# An antibody Fv against L-dopachrome isomerase

The starting design is an antibody Fv whose heavy and light loops sit against L-dopachrome isomerase from Protostomia.

Target sequence: MPTFVVNTNLPKDKIPPDFLQQTSAFLAKQLEKPEFYVVVRVNPDQMMITAGTNEPCAIVELHNITDGAKNKENAEAITNFIESTLAIPKSRFYVIFTNLRREDIAFQGKTFA

Starting design: VH: DVQLKQSGPGLVQPSQSLSITCTVSGFSLTSNYVHWVRQSPGKGLEWLGVIEANGSEFYNAAFISRLTISKDNSKSQVFFKMNSLQANDTGIYYCGRQAIDSLKIYWGQGTSVTVSS VL: DIQMTQTTSSLSASLGDRVTISCRASQDVLGFVNWYQQKPDGTVKLLIYYADDLDSGVPSRFSGSGSGTDYSLTISNLEQEDIATYFCQQIESYPFTFGGGTKLEIK

A model of the two together, with the target as the first chain:
């Protein structure tokens, strides 16, 4: 159920070739979930601005069925991961947590409600 | 035709290592997970760990200090090695296959392991 | 770790009966529960996956149900070949923990 999205103005050739694989494995370990449940998407080449400049930046989103109790812990790990893998300064991206309700997500034709 | 075949010794001395090989056919280890489970007298079924399609390993915390799971994708083999066996490690050890797009786990035939001095 | 509890360790029933085996998780497992049949020779067969989906080749007299923390396996019209031990397993998060098993006997 974890769905992770990175939107960035980095050009595609600045995204490590194995970024999707690295990120999927990182999230499985961080969230203690089978990688089977992890979805990762990266959108490079986006028209974006942060703090008034077009220097490298991102919007990072984690959507998961959770009560948010681990968001503080996950925020630190995710921020460090994005900075180290994409070379985007910590001050130039937000990590947005969406705590999904069971009725807001479906798998194999069923919600989790 | 999907098959999981296990090999390894049935009798192990205390403090020795257990090695089991799970040989798979009919599927690729790059698109499948392989789980390890044991059943011991009086303890029931215990999940021991998994090697995921991408090679990531997860272990039951009770076994992480003495268990290593690895694989050779080209030989279609998954290797289970557990160190420092004691009498309470006696049981049946199973490997189980899960495709990356499925919630189904199919089990091998099991390897009966006896630890005796 | 998520504990899975099968409070009934042994169950006696007659041929043709309908039996229900219960499994309770220590936390919500979102329907990620599998059910297995273990024959006396130790072979293990998947019956139900994802709480209520029947595996291919499994007789339709087997069914699963439940959500949240409470799950059940039902065998309608019990047959001699159904003598086995039945286990639930949560597959929501590692470690993938099992119930203690319910041994089914014909009286």
């Amino acid at each position: 159920m974890p769905t992770f999205v990175v939107n960035t103005n980095l050009p595609k050739d600045k995204i490590p070739p194995d970024f999707l694989q690295q990120t999927s494995a990182f999230l499985a370990k961080q969230l203690e979930k089978p990688e089977f449940y992890v979805v990762v998407r990266v959108n490079p080449d986006q028209m974006m601005i942060t703090a008034g400049t077009n220097e490298p930046c991102a919007i990072v989103e984690l959507h998961n069925i959770t009560d948010g109790a681990k968001n503080k812990e996950n925020a630190e790990a995710i921020t460090n991961f994005i900075e180290s893998t994409l070379a985007i300064p910590k001050s130039r991206f937000y990590v947005i947590f969406t705590n999904l309700r069971r009725e807001d997500i479906a798998f194999q034709g069923k919600t989790f409600a | 035709d999907v098959q999981l075949k296990q090999s390894g010794p049935g009798l192990v001395q205390p403090s020795q290592s257990l090695s089991i090989t799970c040989t798979v056919s009919g599927f690729s280890l790059t698109s499948n997970y392989v789980h390890w489970v044991r059943q011991s007298p009086g303890k029931g079924l215990e999940w021991l760990g998994v090697i995921e399609a991408n090679g990531s390993e997860f272990y039951n915390a009770a076994f992480i200090s003495r268990l290593t799971i690895s694989k050779d994708n080209s030989k279609s083999q998954v290797f289970f090695k557990m160190n420092s066996l004691q009498a309470n490690d006696t049981g049946i050890y199973y490997c189980g296959r899960q495709a990356i797009d499925s919630l189904k786990i199919y089990w091998g035939q099991g390897t009966s392991v006896t630890v005796s001095s | 770790d998520i504990q899975m509890t099968q409070t009934t360790s042994s169950l006696s029933a007659s041929l043709g009966d309908r039996v229900t085996i219960s499994c309770r998780a220590s936390q919500d497992v979102l329907g990620f529960v599998n059910w297995y049949q273990q024959k006396p020779d130790g072979t293990v067969k998947l019956l139900i996956y994802y709480a209520d989906d029947l595996d291919s080749g499994v007789p339709s007299r087997f069914s699963g149900s439940g959500s949240g923390t409470d799950y059940s396996l039902t065998i309608s019209n019990l047959e001699q070949e159904d003598i086995a031990t039945y286990f639930c397993q949560q597959i929501e998060s590692y470690p993938f923990t099992f119930g203690g098993g319910t041994k089914l006997e014909i009286k």

Binder residues carry H: or L: for the heavy or light chain, target residues have no prefix, and numbering is sequential along each chain. The heavy loops follow the target from A28 to Y37. The light loops cover M1, K33, P34, Y37, F107 and F112, with salt bridges to K33, R102 and K110.

All structures and outcomes here come from computed models of the interface, with nothing measured. Each candidate is compared with the parent sequence, the best design up to that point.

## The light loops and their neighbours

Problem: What does H:S102T/L:Y94K do to the starting design?

Solution: It is expected to hurt badly. L:Y94 lies against K33 and P34, while H:S102 only grazes F36. The candidate cannot be placed reliably on the target. Trading an aromatic ring for a positive charge beside K33 is a plausible cause, but the two mutations are not separated.

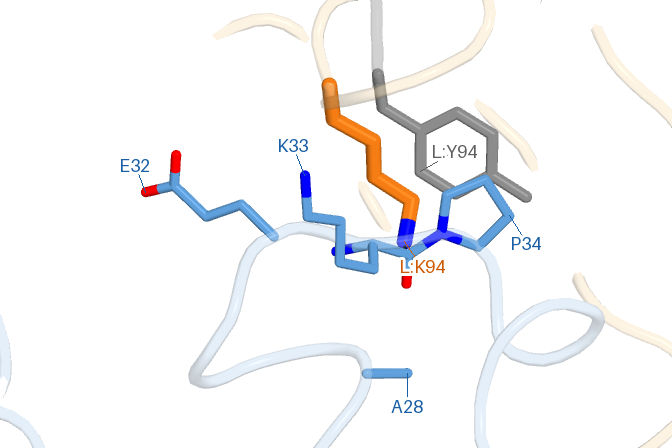
L:Y94K beside A28, E32, K33 and P34, with the old side chain gray, the new one orange and target residues blue. Dashes in these pictures mark polar contacts in a single prediction; only those that persist from model to model count as bonds in the text.

Problem: What happens with L:S93A?

Solution: No real change is expected. Serine and alanine both merely brush E32, K33 and P34, so the hydroxyl seems to contribute little. The parent sequence stays.

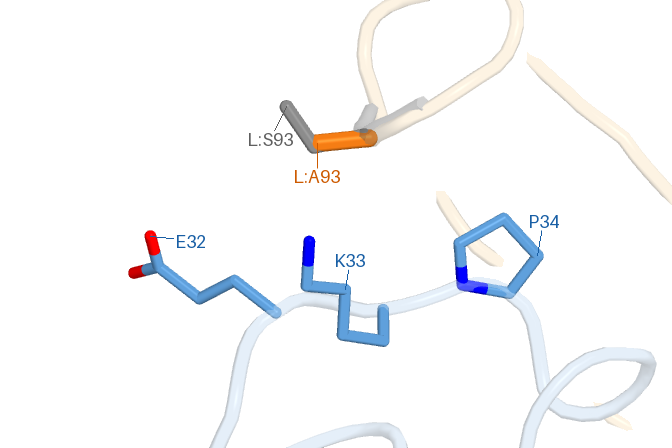
L:S93A near E32, K33 and P34.

Problem: How does L:D28S/L:F32S/L:D52N fare?

Solution: This candidate is expected to hurt severely. It removes the charges that pair L:D28 with R102 and L:D52 with K110, along with the ring resting on M1, Y37, F107 and F112. No dependable complex emerges, and the three losses cannot be weighed separately.

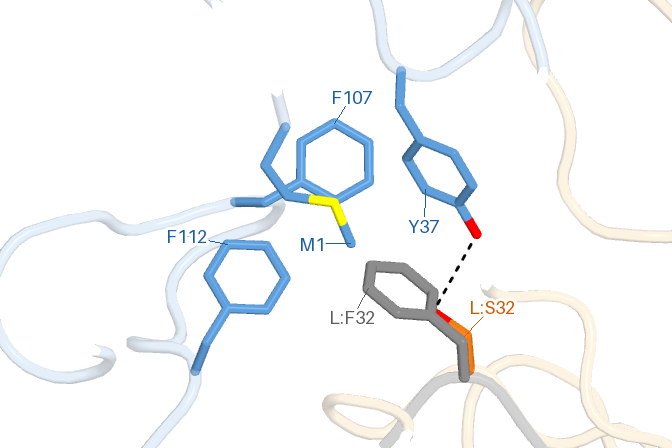
L:F32S with M1, Y37, F107 and F112.

## The heavy loop beside E35

Problem: What follows from H:N54S?

Solution: The mutation is expected to help. Serine keeps the hydrogen bond that asparagine makes to E35, and neighbouring H:S56 adds another. The shorter side chain may let the loop settle closer to the carboxylate. This becomes the parent sequence.

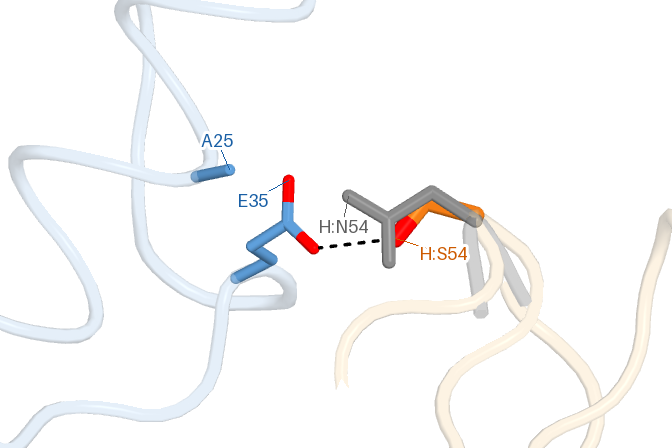
H:N54S with A25 and E35.

## Around M1, K33 and the aromatic patch

Problem: What is the effect of H:I100F/L:L30I/L:E92D?

Solution: The set is expected to be neutral and is not kept. H:F100 skims F36, as isoleucine does. L:I30 retains M1, R102 and F112 but loses I65. L:D92 keeps the K33 salt bridge and exchanges contact with M1 for a backbone hydrogen bond to K33. Gains and losses may cancel.

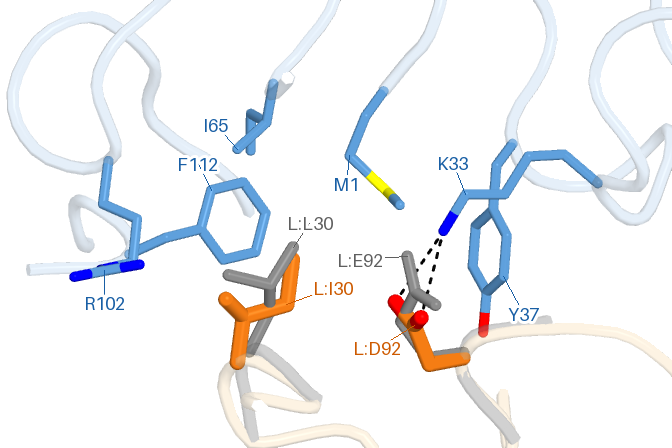
L:L30I/L:E92D among M1, K33, Y37, I65, R102 and F112.

Problem: And H:L103F/L:E92R/L:Y94H?

Solution: These are expected to hurt greatly. L:R92 bonds to the backbone of I65 but replaces the K33 salt bridge with two like charges, a likely source of trouble. L:H94 keeps P34 and forms a backbone bond with E32, yet no longer leans on K33. H:F103 reaches F107, while L:F32 and L:Y50 lose it. The blame may be shared.

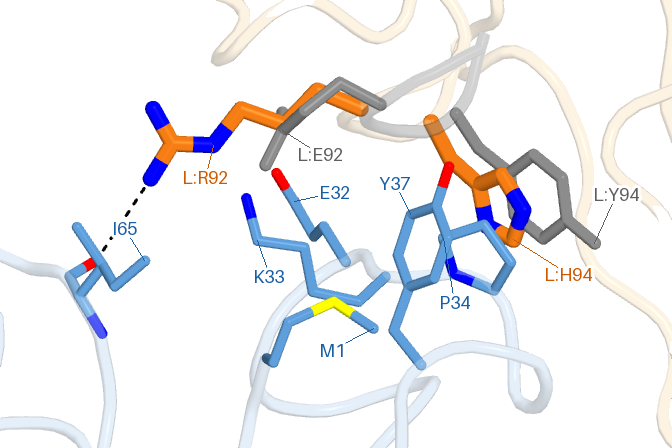
L:E92R/L:Y94H with M1, E32, K33, P34, Y37 and I65.

Problem: What does H:L103V/L:E92D bring?

Solution: The pair is expected to hurt. H:L103 touches F36 and Y37, whereas the shorter valine reaches only F36. L:D92 makes the same bonds to K33 as in the earlier neutral candidate, so suspicion falls on valine, although it is not tested alone.

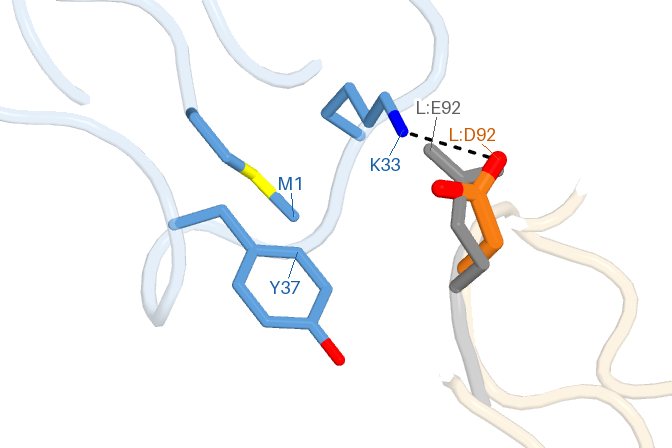
L:E92D beside M1, K33 and Y37.

Problem: What does L:F32V do by itself?

Solution: It is expected to make little difference. Valine gives up the ring's packing, only brushing Y37 and F112, and the contacts of H:S56 with E35 and L:E92 with M1 disappear. In apparent compensation, H:L103 reaches F107 and L:Y50 forms hydrogen bonds involving the backbone at F107 and K110. The parent sequence is unchanged.

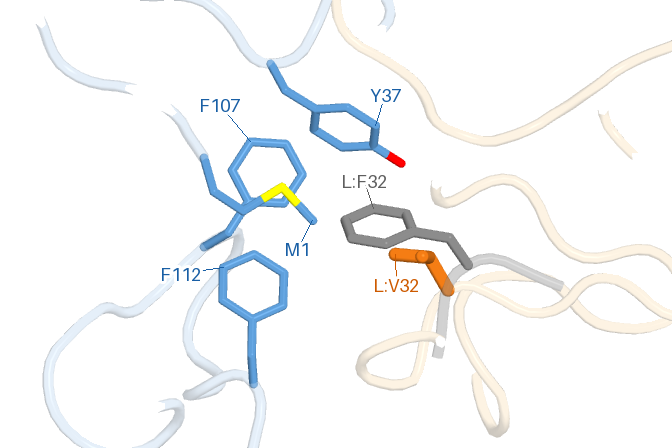
L:F32V with M1, Y37, F107 and F112.

## The flanks at K29 and R102

Problem: Where does H:F58W/H:I100N/L:L30N lead?

Solution: Together they are expected to help. The larger ring of H:W58 extends coverage from A28 and K29 to E32 and K33. L:N30 trades most of leucine's packing for a hydrogen bond to R102, keeping F112, while H:N100 stays marginal at F36. H:L103 gains F107, and H:S56 loses its bond to E35. The broader ring and new polar bond could both contribute. All three mutations enter the parent sequence.

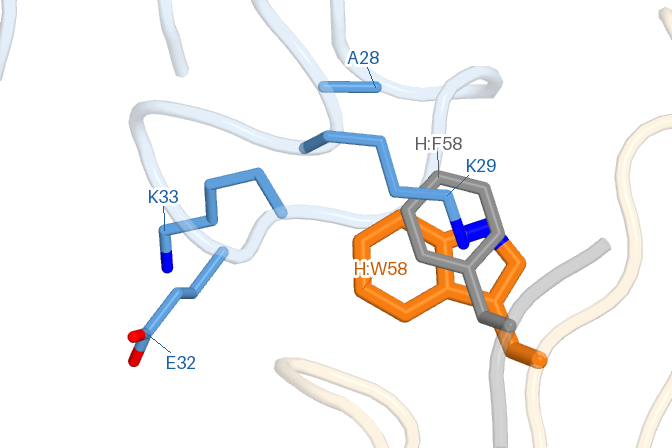
H:F58W against A28, K29, E32 and K33.

Problem: How does H:Y33L/L:D28Y compare?

Solution: We expect it to hurt. H:Y33 rests on F36 and hydrogen-bonds to its backbone, but leucine has no hydroxyl and makes no lasting contact. L:Y28 still lies along R102, without aspartate's salt bridge. Either loss could matter.

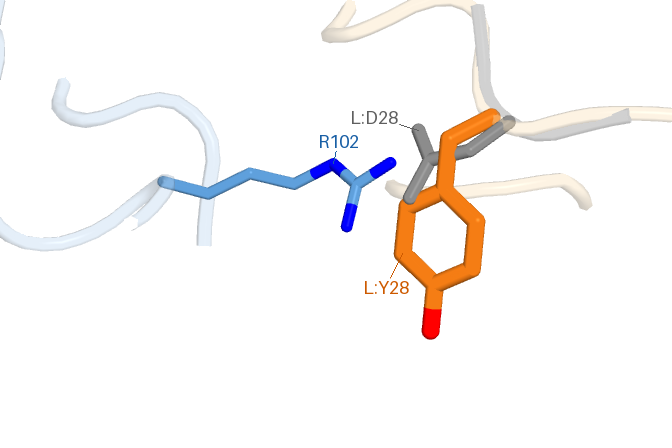
L:D28Y beside R102.

## Around E35 and F36

Problem: H:E52 sits near E35, a like charge. What does H:E52F do?

Solution: It is expected to hurt a great deal. Despite the shared charge, glutamate lies against E35 and hydrogen-bonds to its backbone. With phenylalanine, no reliable binding arrangement is predicted. Losing that bond, perhaps with added crowding, seems to outweigh any relief from repulsion.

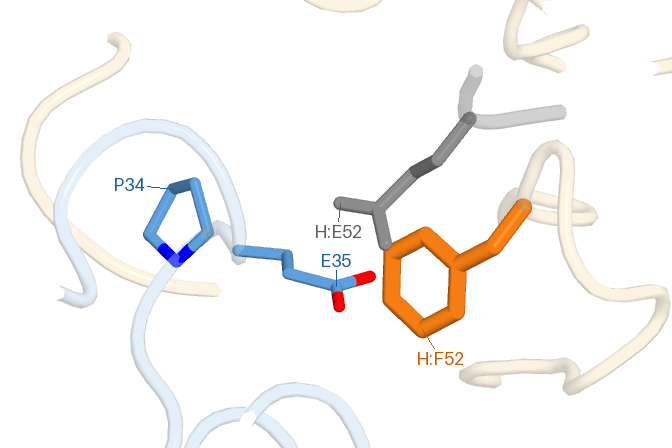
H:E52F near P34 and E35.

Problem: What comes of H:S54R/H:S102V/H:L103W?

Solution: This trio is expected to hurt heavily. In the parent sequence, H:S54 bonds to E35, H:S102 grazes F36, and H:L103 fits against F36, Y37 and F107. All three side chains grow, and the candidate's placement becomes uncertain. Crowding is plausible, even though arginine could in principle pair with E35, but no single cause is isolated.

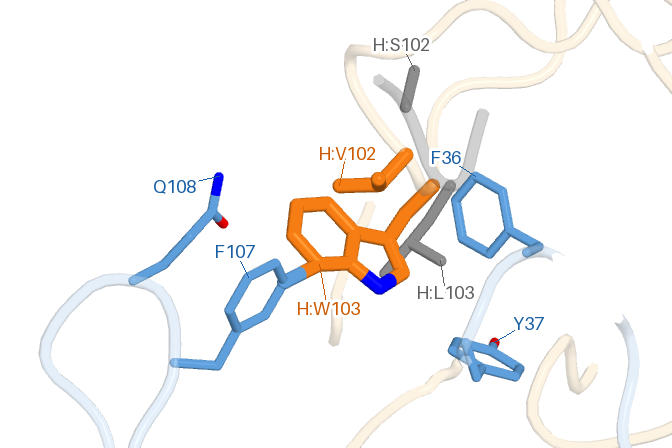
H:L103W/H:S102V with F36, Y37, F107 and Q108.

## The acidic contacts and their surroundings

Problem: What changes with L:D28E?

Solution: The expected effect is neutral. Glutamate preserves both the packing and the salt bridge with R102, suggesting that either acid's length suits this flexible partner. Aspartate stays.

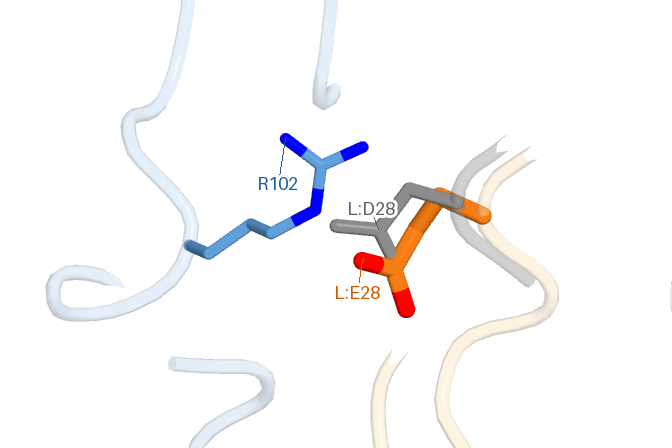
L:D28E beside R102.

Problem: What does L:F32V/L:E92D do in the present parent sequence?

Solution: It is expected to help. Valine again withdraws from the aromatic patch, and L:Y50 gains its hydrogen bonds to F107 and K110. L:D92 keeps the K33 salt bridge and adds a backbone bond, while L:N30 picks up the M1 contact that both old side chains give up. Neither mutation appears in an earlier improvement, so the benefit may depend on their pairing or on the changed surroundings. Both are carried forward.

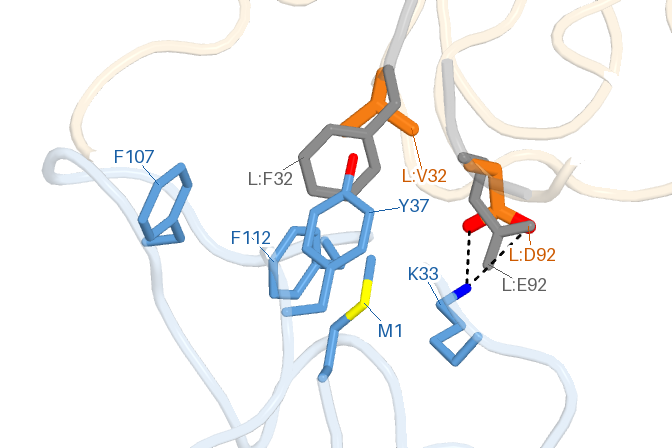
L:E92D/L:F32V among M1, K33, Y37, F107 and F112.

Problem: What results from H:E52A/L:D52P?

Solution: The combination is expected to hurt sharply and is not kept. H:A52 loses glutamate's hold on E35, L:P52 loses the K110 salt bridge, and H:W58 slips off E32 and K33. Alanine is too small to crowd E35, so the missing backbone bond is a plausible link with H:E52F, though proline may also contribute.

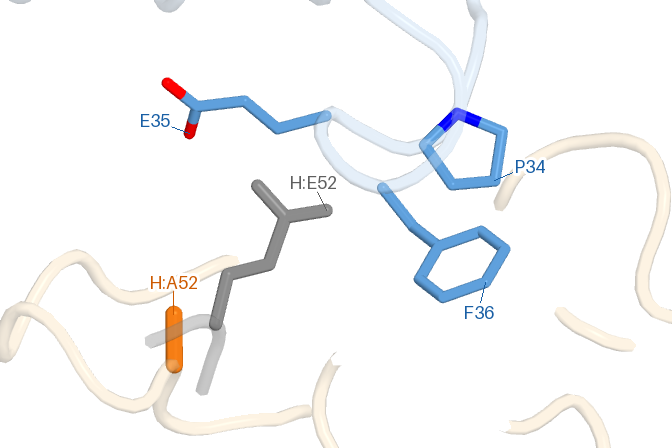
H:E52A near P34, E35 and F36.

## The whole interface

The best design overall carries H:N54S/H:F58W/H:I100N and L:L30N/L:F32V/L:E92D. It is predicted to be far better than the start, with a confidently modelled interface.

Final design: VH: DVQLKQSGPGLVQPSQSLSITCTVSGFSLTSNYVHWVRQSPGKGLEWLGVIEASGSEWYNAAFISRLTISKDNSKSQVFFKMNSLQANDTGIYYCGRQANDSLKIYWGQGTSVTVSS VL: DIQMTQTTSSLSASLGDRVTISCRASQDVNGVVNWYQQKPDGTVKLLIYYADDLDSGVPSRFSGSGSGTDYSLTISNLEQEDIATYFCQQIDSYPFTFGGGTKLEIK

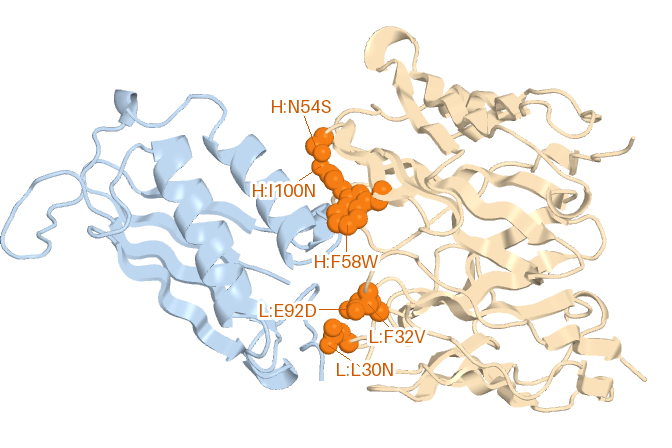
The final complex, with the target pale blue, the binder pale orange and side chains that differ from the start as orange spheres.

The predictions favor acids facing the target's positive charges: L:D28 or glutamate at R102, L:D92 at K33, and L:D52 with L:D53 at K110. Around E35 they favor the small hydroxyl of H:S54 and the backbone bond from H:E52, despite its charge. L:N30 offers R102 a further polar partner.

They also favor aromatic coverage, with H:W58 over A28, K29, E32 and K33, H:Y33 at F36, L:Y94 and L:F96 at P34, and L:Y50 along the F107 loop. Medium-sized H:L103 suits F36, Y37 and F107, while the small L:V32 suffices when its neighbours take up the contacts.

The predictions argue against positive charges near K33, stripping away salt bridges, replacing H:E52 with a nonpolar residue, and resizing H:L103. Most of these warnings come from combined mutations, so they are less certain for any one position.